Student: The target is an OmpA-like domain-containing protein from Betaproteobacteria.

Target sequence: MALAIQFEPNSSRVRPVSGPVLGTLVAAMQSPELKTSRFIIEGHADGRGAADRNLRLSQERADEVRLYLVALGVHPSRLRAVGKGASEPVRPGDPAAAENRRVRVVTVE

Starting minibinder: MSLLASVVDEEDLYEIAQQAKNPLQKIDPLFEFFNKAYDILEAAGEDDPEKRKEAKKALRQLIKEFREKYKAIAAQ

Predicted structure:
């Protein structure tokens, strides 16, 4: 599941407008359907800049989202954070598009 | 590792989170906490050991205030 988590430019700081998305995500993770599942939090950067920087930034963003989820009540053992850099854009024809800077949540049974 | 994760124990954050059940009520205090924490860290920088020591002290106080805010939500 891909989420439109918004970050400050060139930063891992999550913008407050993303709060409701995070809250809805936590409610889903604690639902009867998903309460026994684990998740991979994937960070994705846009295609601007060097690949190693994009990998670092995407990892930091995934780590930050994971920490928000923990602070909202999800046990840390249920969450793994992984940076993907710019390797998986949603808009490959527009590498600078804000939509490429996103968080993807992968459910692990 | 995110900058905040390097100074805050995730187990402590989880324990604080357990004081209140409703994630929607926890969102605004959490963003306030994260933003204030980053402001403290940015102001301190990395070059002055005295400023870094003061930042760590301020962060410990901020975490105590954050814990009290979640307790207050639980009491509502």
């Amino acid at each position: 599941m891909a989420l439109a988590i918004q970050f400050e430019p060139n930063s891992s700081r999550v913008r407050p407008v993303s709060g409701p998305v995070l809250g809805t995500l936590v409610a889903a993770m604690q639902s009867p359907e998903l309460k026994t599942s684990r998740f991979i939090i994937e960070g994705h950067a846009d295609g601007r800049g060097a690949a190693d920087r994009n990998l670092r930034l995407s990892q930091e963003r995934a780590d930050e989202v994971r920490l928000y989820l923990v602070a909202l009540g999800v046990h840390p053992s249920r969450l793994r954070a992984v940076g993907k850099g710019a390797s998986e854009p949603v808009r490959p024809g527009d590498p600078a598009a804000a939509e490429n800077r996103r968080v993807r949540v992968v459910t692990v049974e | 590792m995110s900058l905040l994760a390097s100074v805050v124990d995730e187990e402590d954050l989880y324990e604080i989170a357990q004081q209140a059940k409703n994630p929607l009520q926890k969102i605004d205090p959490l963003f306030e906490f994260f933003n204030k924490a980053y402001d403290i860290l940015e102001a301190a920088g990395e070059d002055d050991p005295e400023k870094r020591k003061e930042a760590k002290k301020a962060l410990r106080q901020l975490i105590k205030e954050f814990r009290e805010k979640y307790k207050a939500i639980a009491a509502q």

Tutor: All structures and binding changes here are computed predictions, not measurements.

Student: What does the binder mutation A17G do to binding?

Tutor: It is predicted to impair binding relative to the starting design, our reference. A17, in the binder's second helix, rests against target A71, which glycine hardly reaches. Binder Y70 also loses its hydrogen bond to the A71 backbone. The methyl group probably both fills space and steadies the helix.

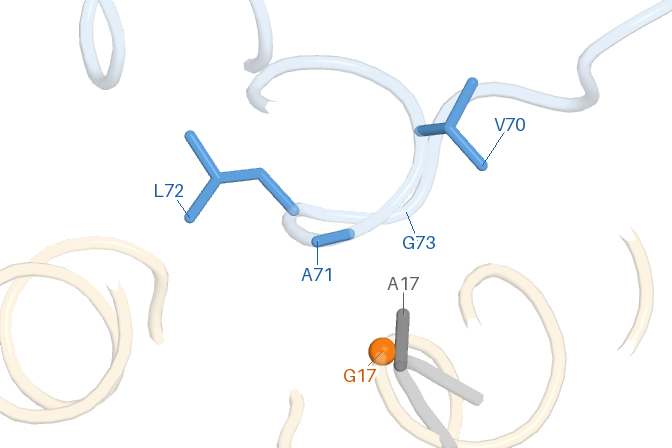
A17G beside target A71 and its neighbors, with the old side chain gray, the new one orange and target residues blue. The close-ups each come from a single predicted structure, whose polar contacts are dashed; the text follows the consensus of the predictions, so the two can differ.

Student: Say we combine L4V and F31Y. Gain, loss or no real change?

Tutor: A large predicted loss. In the first helix, valine keeps leucine's contact with target L67. In the third, F31 nestles among target V14, R15, P16, G19, L22 and Y68, but tyrosine retains only P16. Its hydroxyl may suit this largely nonpolar pocket poorly, though the pairing prevents assigning blame.

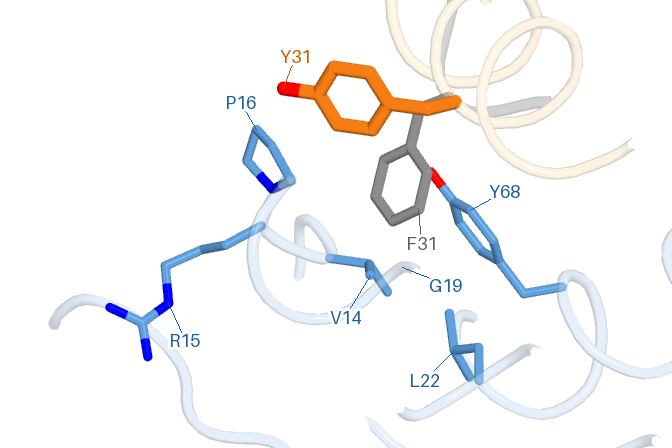
F31Y with target V14, R15, P16, G19, L22 and Y68.

Student: How does L13F compare with the reference?

Tutor: Its predicted affinity falls short. Binder L13 lies against target L67 and A71, while phenylalanine keeps only A71. Binder A17, P23 and K26 lose contacts too, suggesting that the ring shifts the fit.

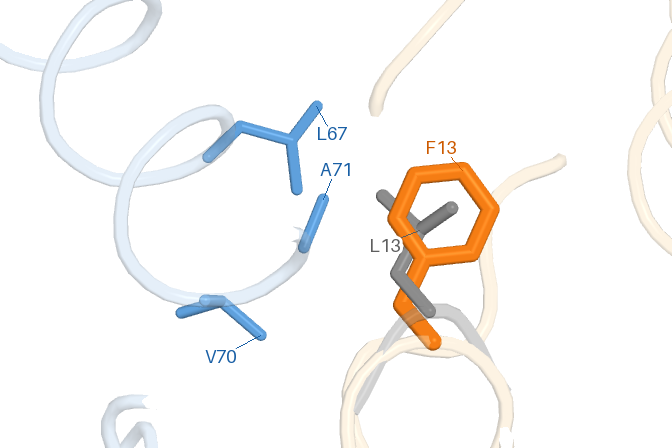
L13F with target L67, V70 and A71.

Student: Evaluate E11K together with F31R.

Tutor: The pair is expected to underperform the reference badly. Binder E11 only grazes target P76, and lysine finds no lasting partner. Arginine at 31 keeps just P16 from the pocket. Placing a charge there is plausibly costly, but neither mutation is isolated.

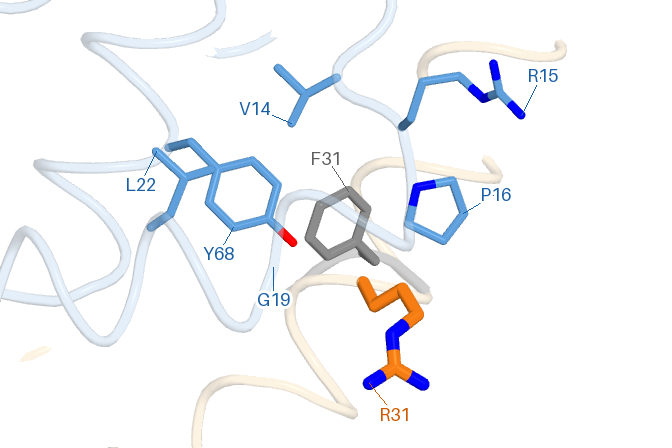
F31R with target V14, R15, P16, G19, L22 and Y68.

Student: What's the effect of E10Q, in brief?

Tutor: Strongly negative, in the prediction. Binder E10, in the second helix, forms a salt bridge with target R66. Glutamine keeps a hydrogen bond there and still touches target P76, so the missing charge probably matters. Binder K26 also lets go of target L72.

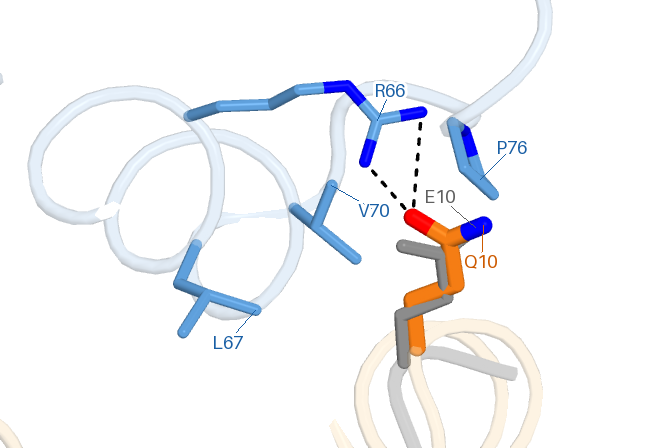
E10Q with target R66, L67, V70 and P76.

Student: Rate M1Y with S2Y: helps, hurts or neutral?

Tutor: It hurts predicted binding greatly. In the binder's N-terminal loop, M1 and S2 make backbone hydrogen bonds to target D63, and S2 also bonds to E64. Neither tyrosine holds a steady contact. Two bulky rings may keep the loop from settling against these acidic residues.

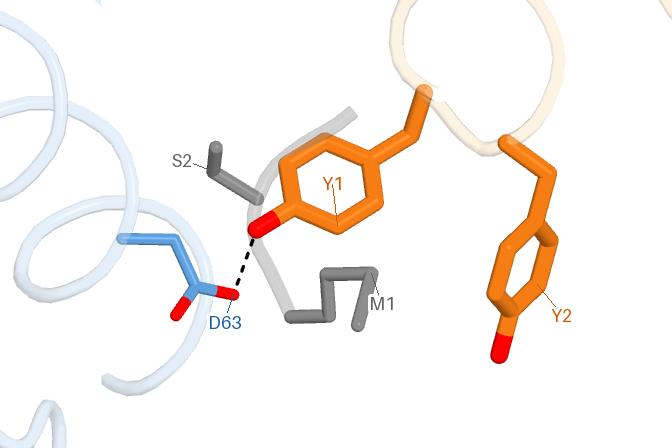
M1Y and S2Y near target D63, with the old binder laid onto the new pose.

Student: Explain what F34S does to binding.

Tutor: It enhances predicted binding and becomes the reference. F34, in the third helix, leans on target E64, L67 and Y68, whereas serine hydrogen-bonds to Y68. Binder L4 now reaches Y68 and makes a backbone hydrogen bond to E64, and binder L13 gains target V70. Removing the rigid ring may let neighbors settle closer.

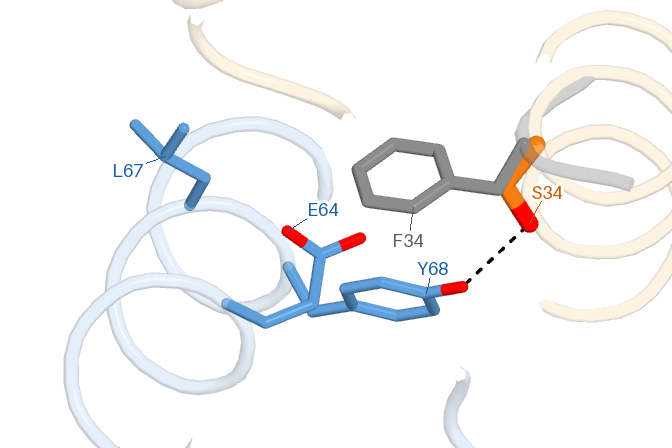
F34S with target E64, L67 and Y68.

Student: Suppose we add P23F and L30K. Gain, loss or no real change?

Tutor: A large predicted loss. In the reference's third helix, P23 touches target V26, and L30 covers target Y68, A71 and L72. The candidate has no reliable modelled arrangement, so its contacts are unknown. Lysine seems ill suited to that greasy patch, but either mutation could be responsible.

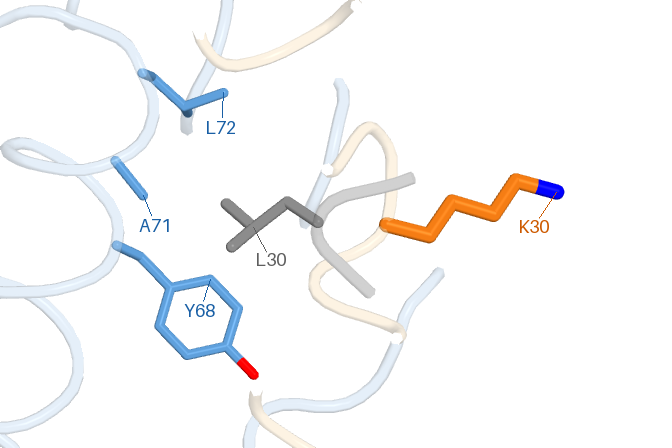
L30K with target Y68, A71 and L72, the candidate laid onto the earlier design's pose.

Student: How does A17N compare in affinity?

Tutor: It is predicted to fall far short. Asparagine extends alanine's contact with target A71 to L72 and G73, but binder K26 loses L72 and binder L13 loses target V70. A larger polar group probably crowds this spot. Given the glycine result, alanine looks well sized.

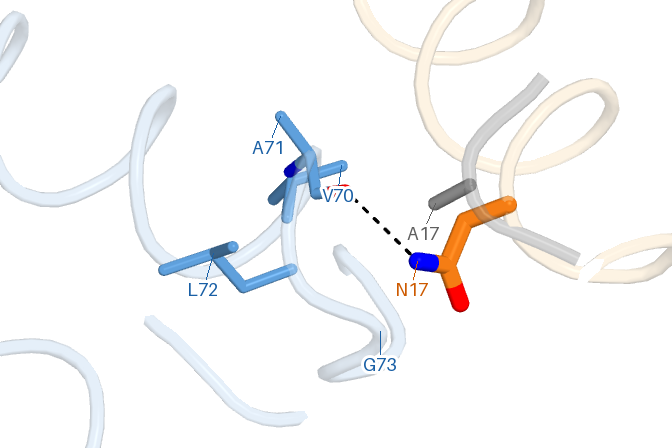
A17N with target V70, A71, L72 and G73.

Student: Evaluate L4V alone.

Tutor: It is expected to underperform the reference. Binder L4 now lies against target E64, L67 and Y68. Valine keeps the first two and the backbone hydrogen bond, but misses Y68, probably because it is shorter.

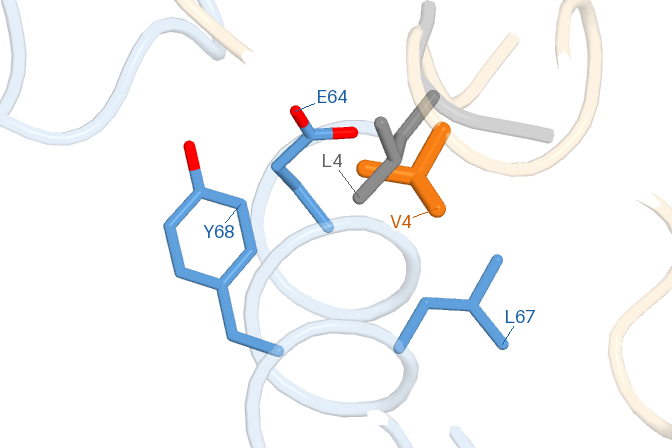
L4V with target E64, L67 and Y68.

Student: What's the effect of M1Q plus L24Q?

Tutor: Positive, as predicted, and both carry forward in the new reference. Binder residue 1 goes from brushing target E60 to brushing E60 and D63. Residue 24, in the third helix, skims target G23 and now T24 too. Glutamine may suit these fringe positions, but such faint contacts don't explain the gain.

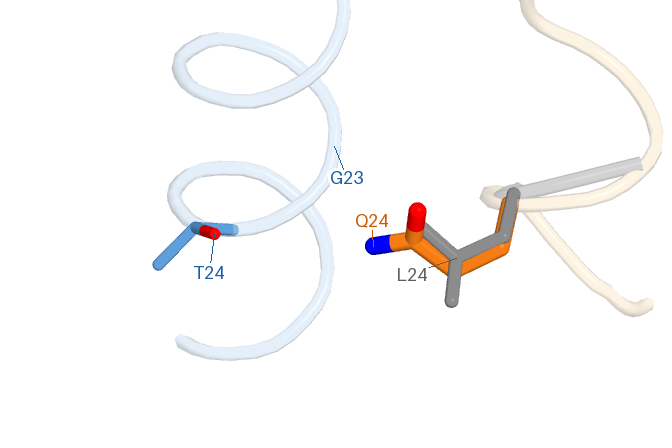
L24Q with target G23 and T24.

Student: Rate F31M.

Tutor: It hurts predicted binding severely. Methionine keeps target P16, G19 and Y68 but gives up V14, R15 and L22, while binder Y38 loses contacts with target E64 and Y68. This single mutation suggests that the pocket needs phenylalanine's broad, flat shape as well as its hydrophobicity.

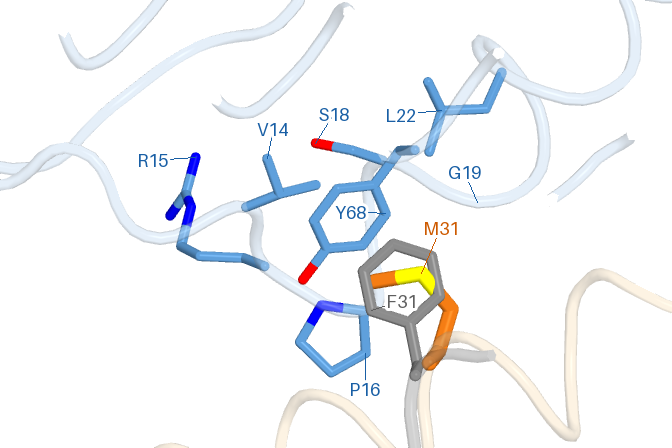
F31M with target V14, R15, P16, S18, G19, L22 and Y68.

Student: What does S34M do to binding?

Tutor: It leaves predicted binding about unchanged, so serine stays. Methionine trades the hydrogen bond to target Y68 for packing against L67 and Y68, while binder L3 and L4 lose backbone bonds to target E64. These changes may offset each other. Serine's earlier advantage therefore seems to owe more to removing the ring than to being small or polar.

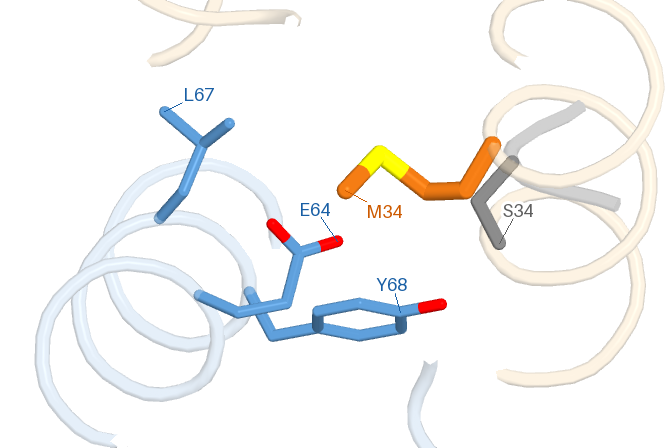
S34M with target E64, L67 and Y68.

Student: Say we pair F31M with N35S. Gain, loss or no real change?

Tutor: A large predicted loss. Methionine again fills only part of the pocket. One helical turn along, binder N35 hydrogen-bonds to target R13, which serine scarcely reaches. F31M alone already fares very poorly, so the cost of N35S is unclear.

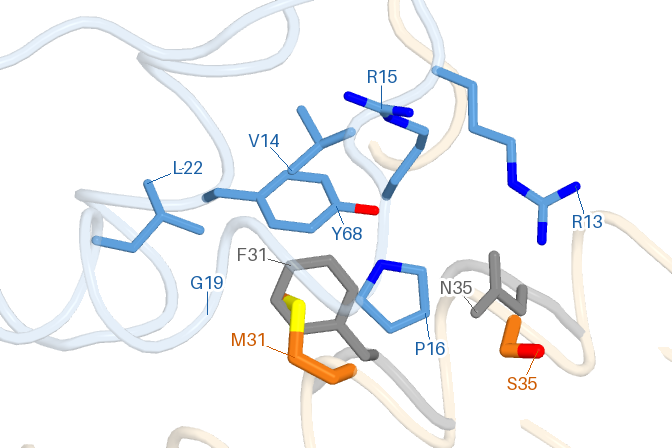
F31M and N35S with target R13, V14, R15, P16, G19, L22 and Y68.

Student: How does L4Q compare with the reference?

Tutor: Its predicted affinity is far lower. Glutamine only grazes target E64 and L67, losing leucine's Y68 contact and backbone hydrogen bond. Binder L13 and Y14 also leave target V70. Taken with valine, this suggests that position 4 needs both reach and a nonpolar side chain.

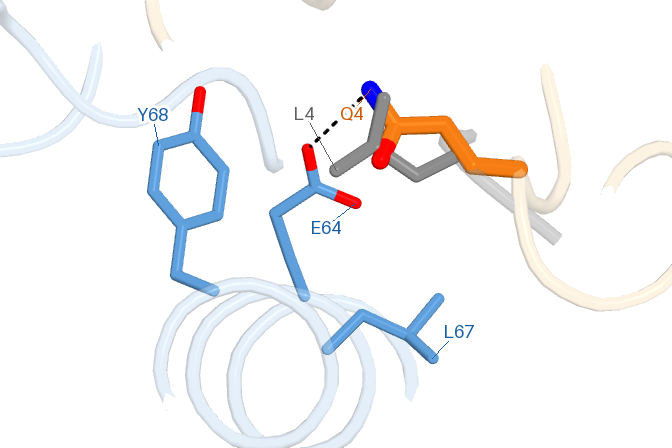
L4Q with target E64, L67 and Y68.

Student: Evaluate Q1M.

Tutor: It is expected to match the reference, so Q1 stays. Either residue makes only glancing contact with target E60 and D63. Since restoring methionine changes little, the earlier paired gain probably comes mainly from L24Q.

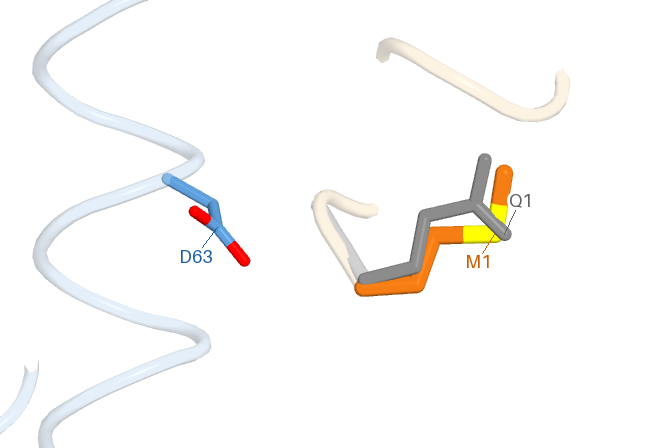
Q1M near target D63.

Student: Which design comes out best, and what does this target want?

Tutor: The best carries M1Q, L24Q and F34S. It is predicted to bind better than the start, with a confidently modelled interface.

Its sequence: QSLLASVVDEEDLYEIAQQAKNPQQKIDPLFEFSNKAYDILEAAGEDDPEKRKEAKKALRQLIKEFREKYKAIAAQ

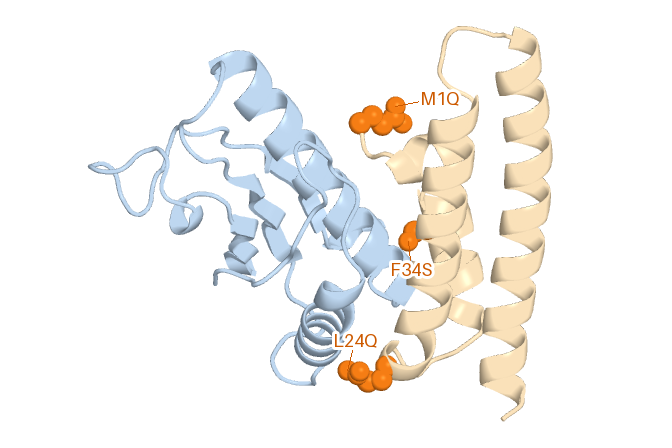
The final complex, with the target pale blue, the binder pale orange and side chains that differ from the start as orange spheres.

Tutor: The predictions favor a closely fitted nonpolar core. On the binder, that means phenylalanine at 31 for the pocket between target P16 and Y68, leucine at 4 and 13 along target L67, and alanine at 17 against target A71. Binder L30 and Y14 extend this surface, though neither is changed alone.

Around the core, they favor a negative charge at 10 facing target R66, serine or methionine at 34, and probably glutamine at 24. Binder N35, D39 and E42 offer polar and acidic partners to target R13, although their individual worth is unknown.

They disfavor replacing F31, neutralizing E10, shortening L4 or making it polar, and shrinking or enlarging A17. Phenylalanine at 13 or 34, paired tyrosines at the N-terminus and P23F with L30K are also best avoided.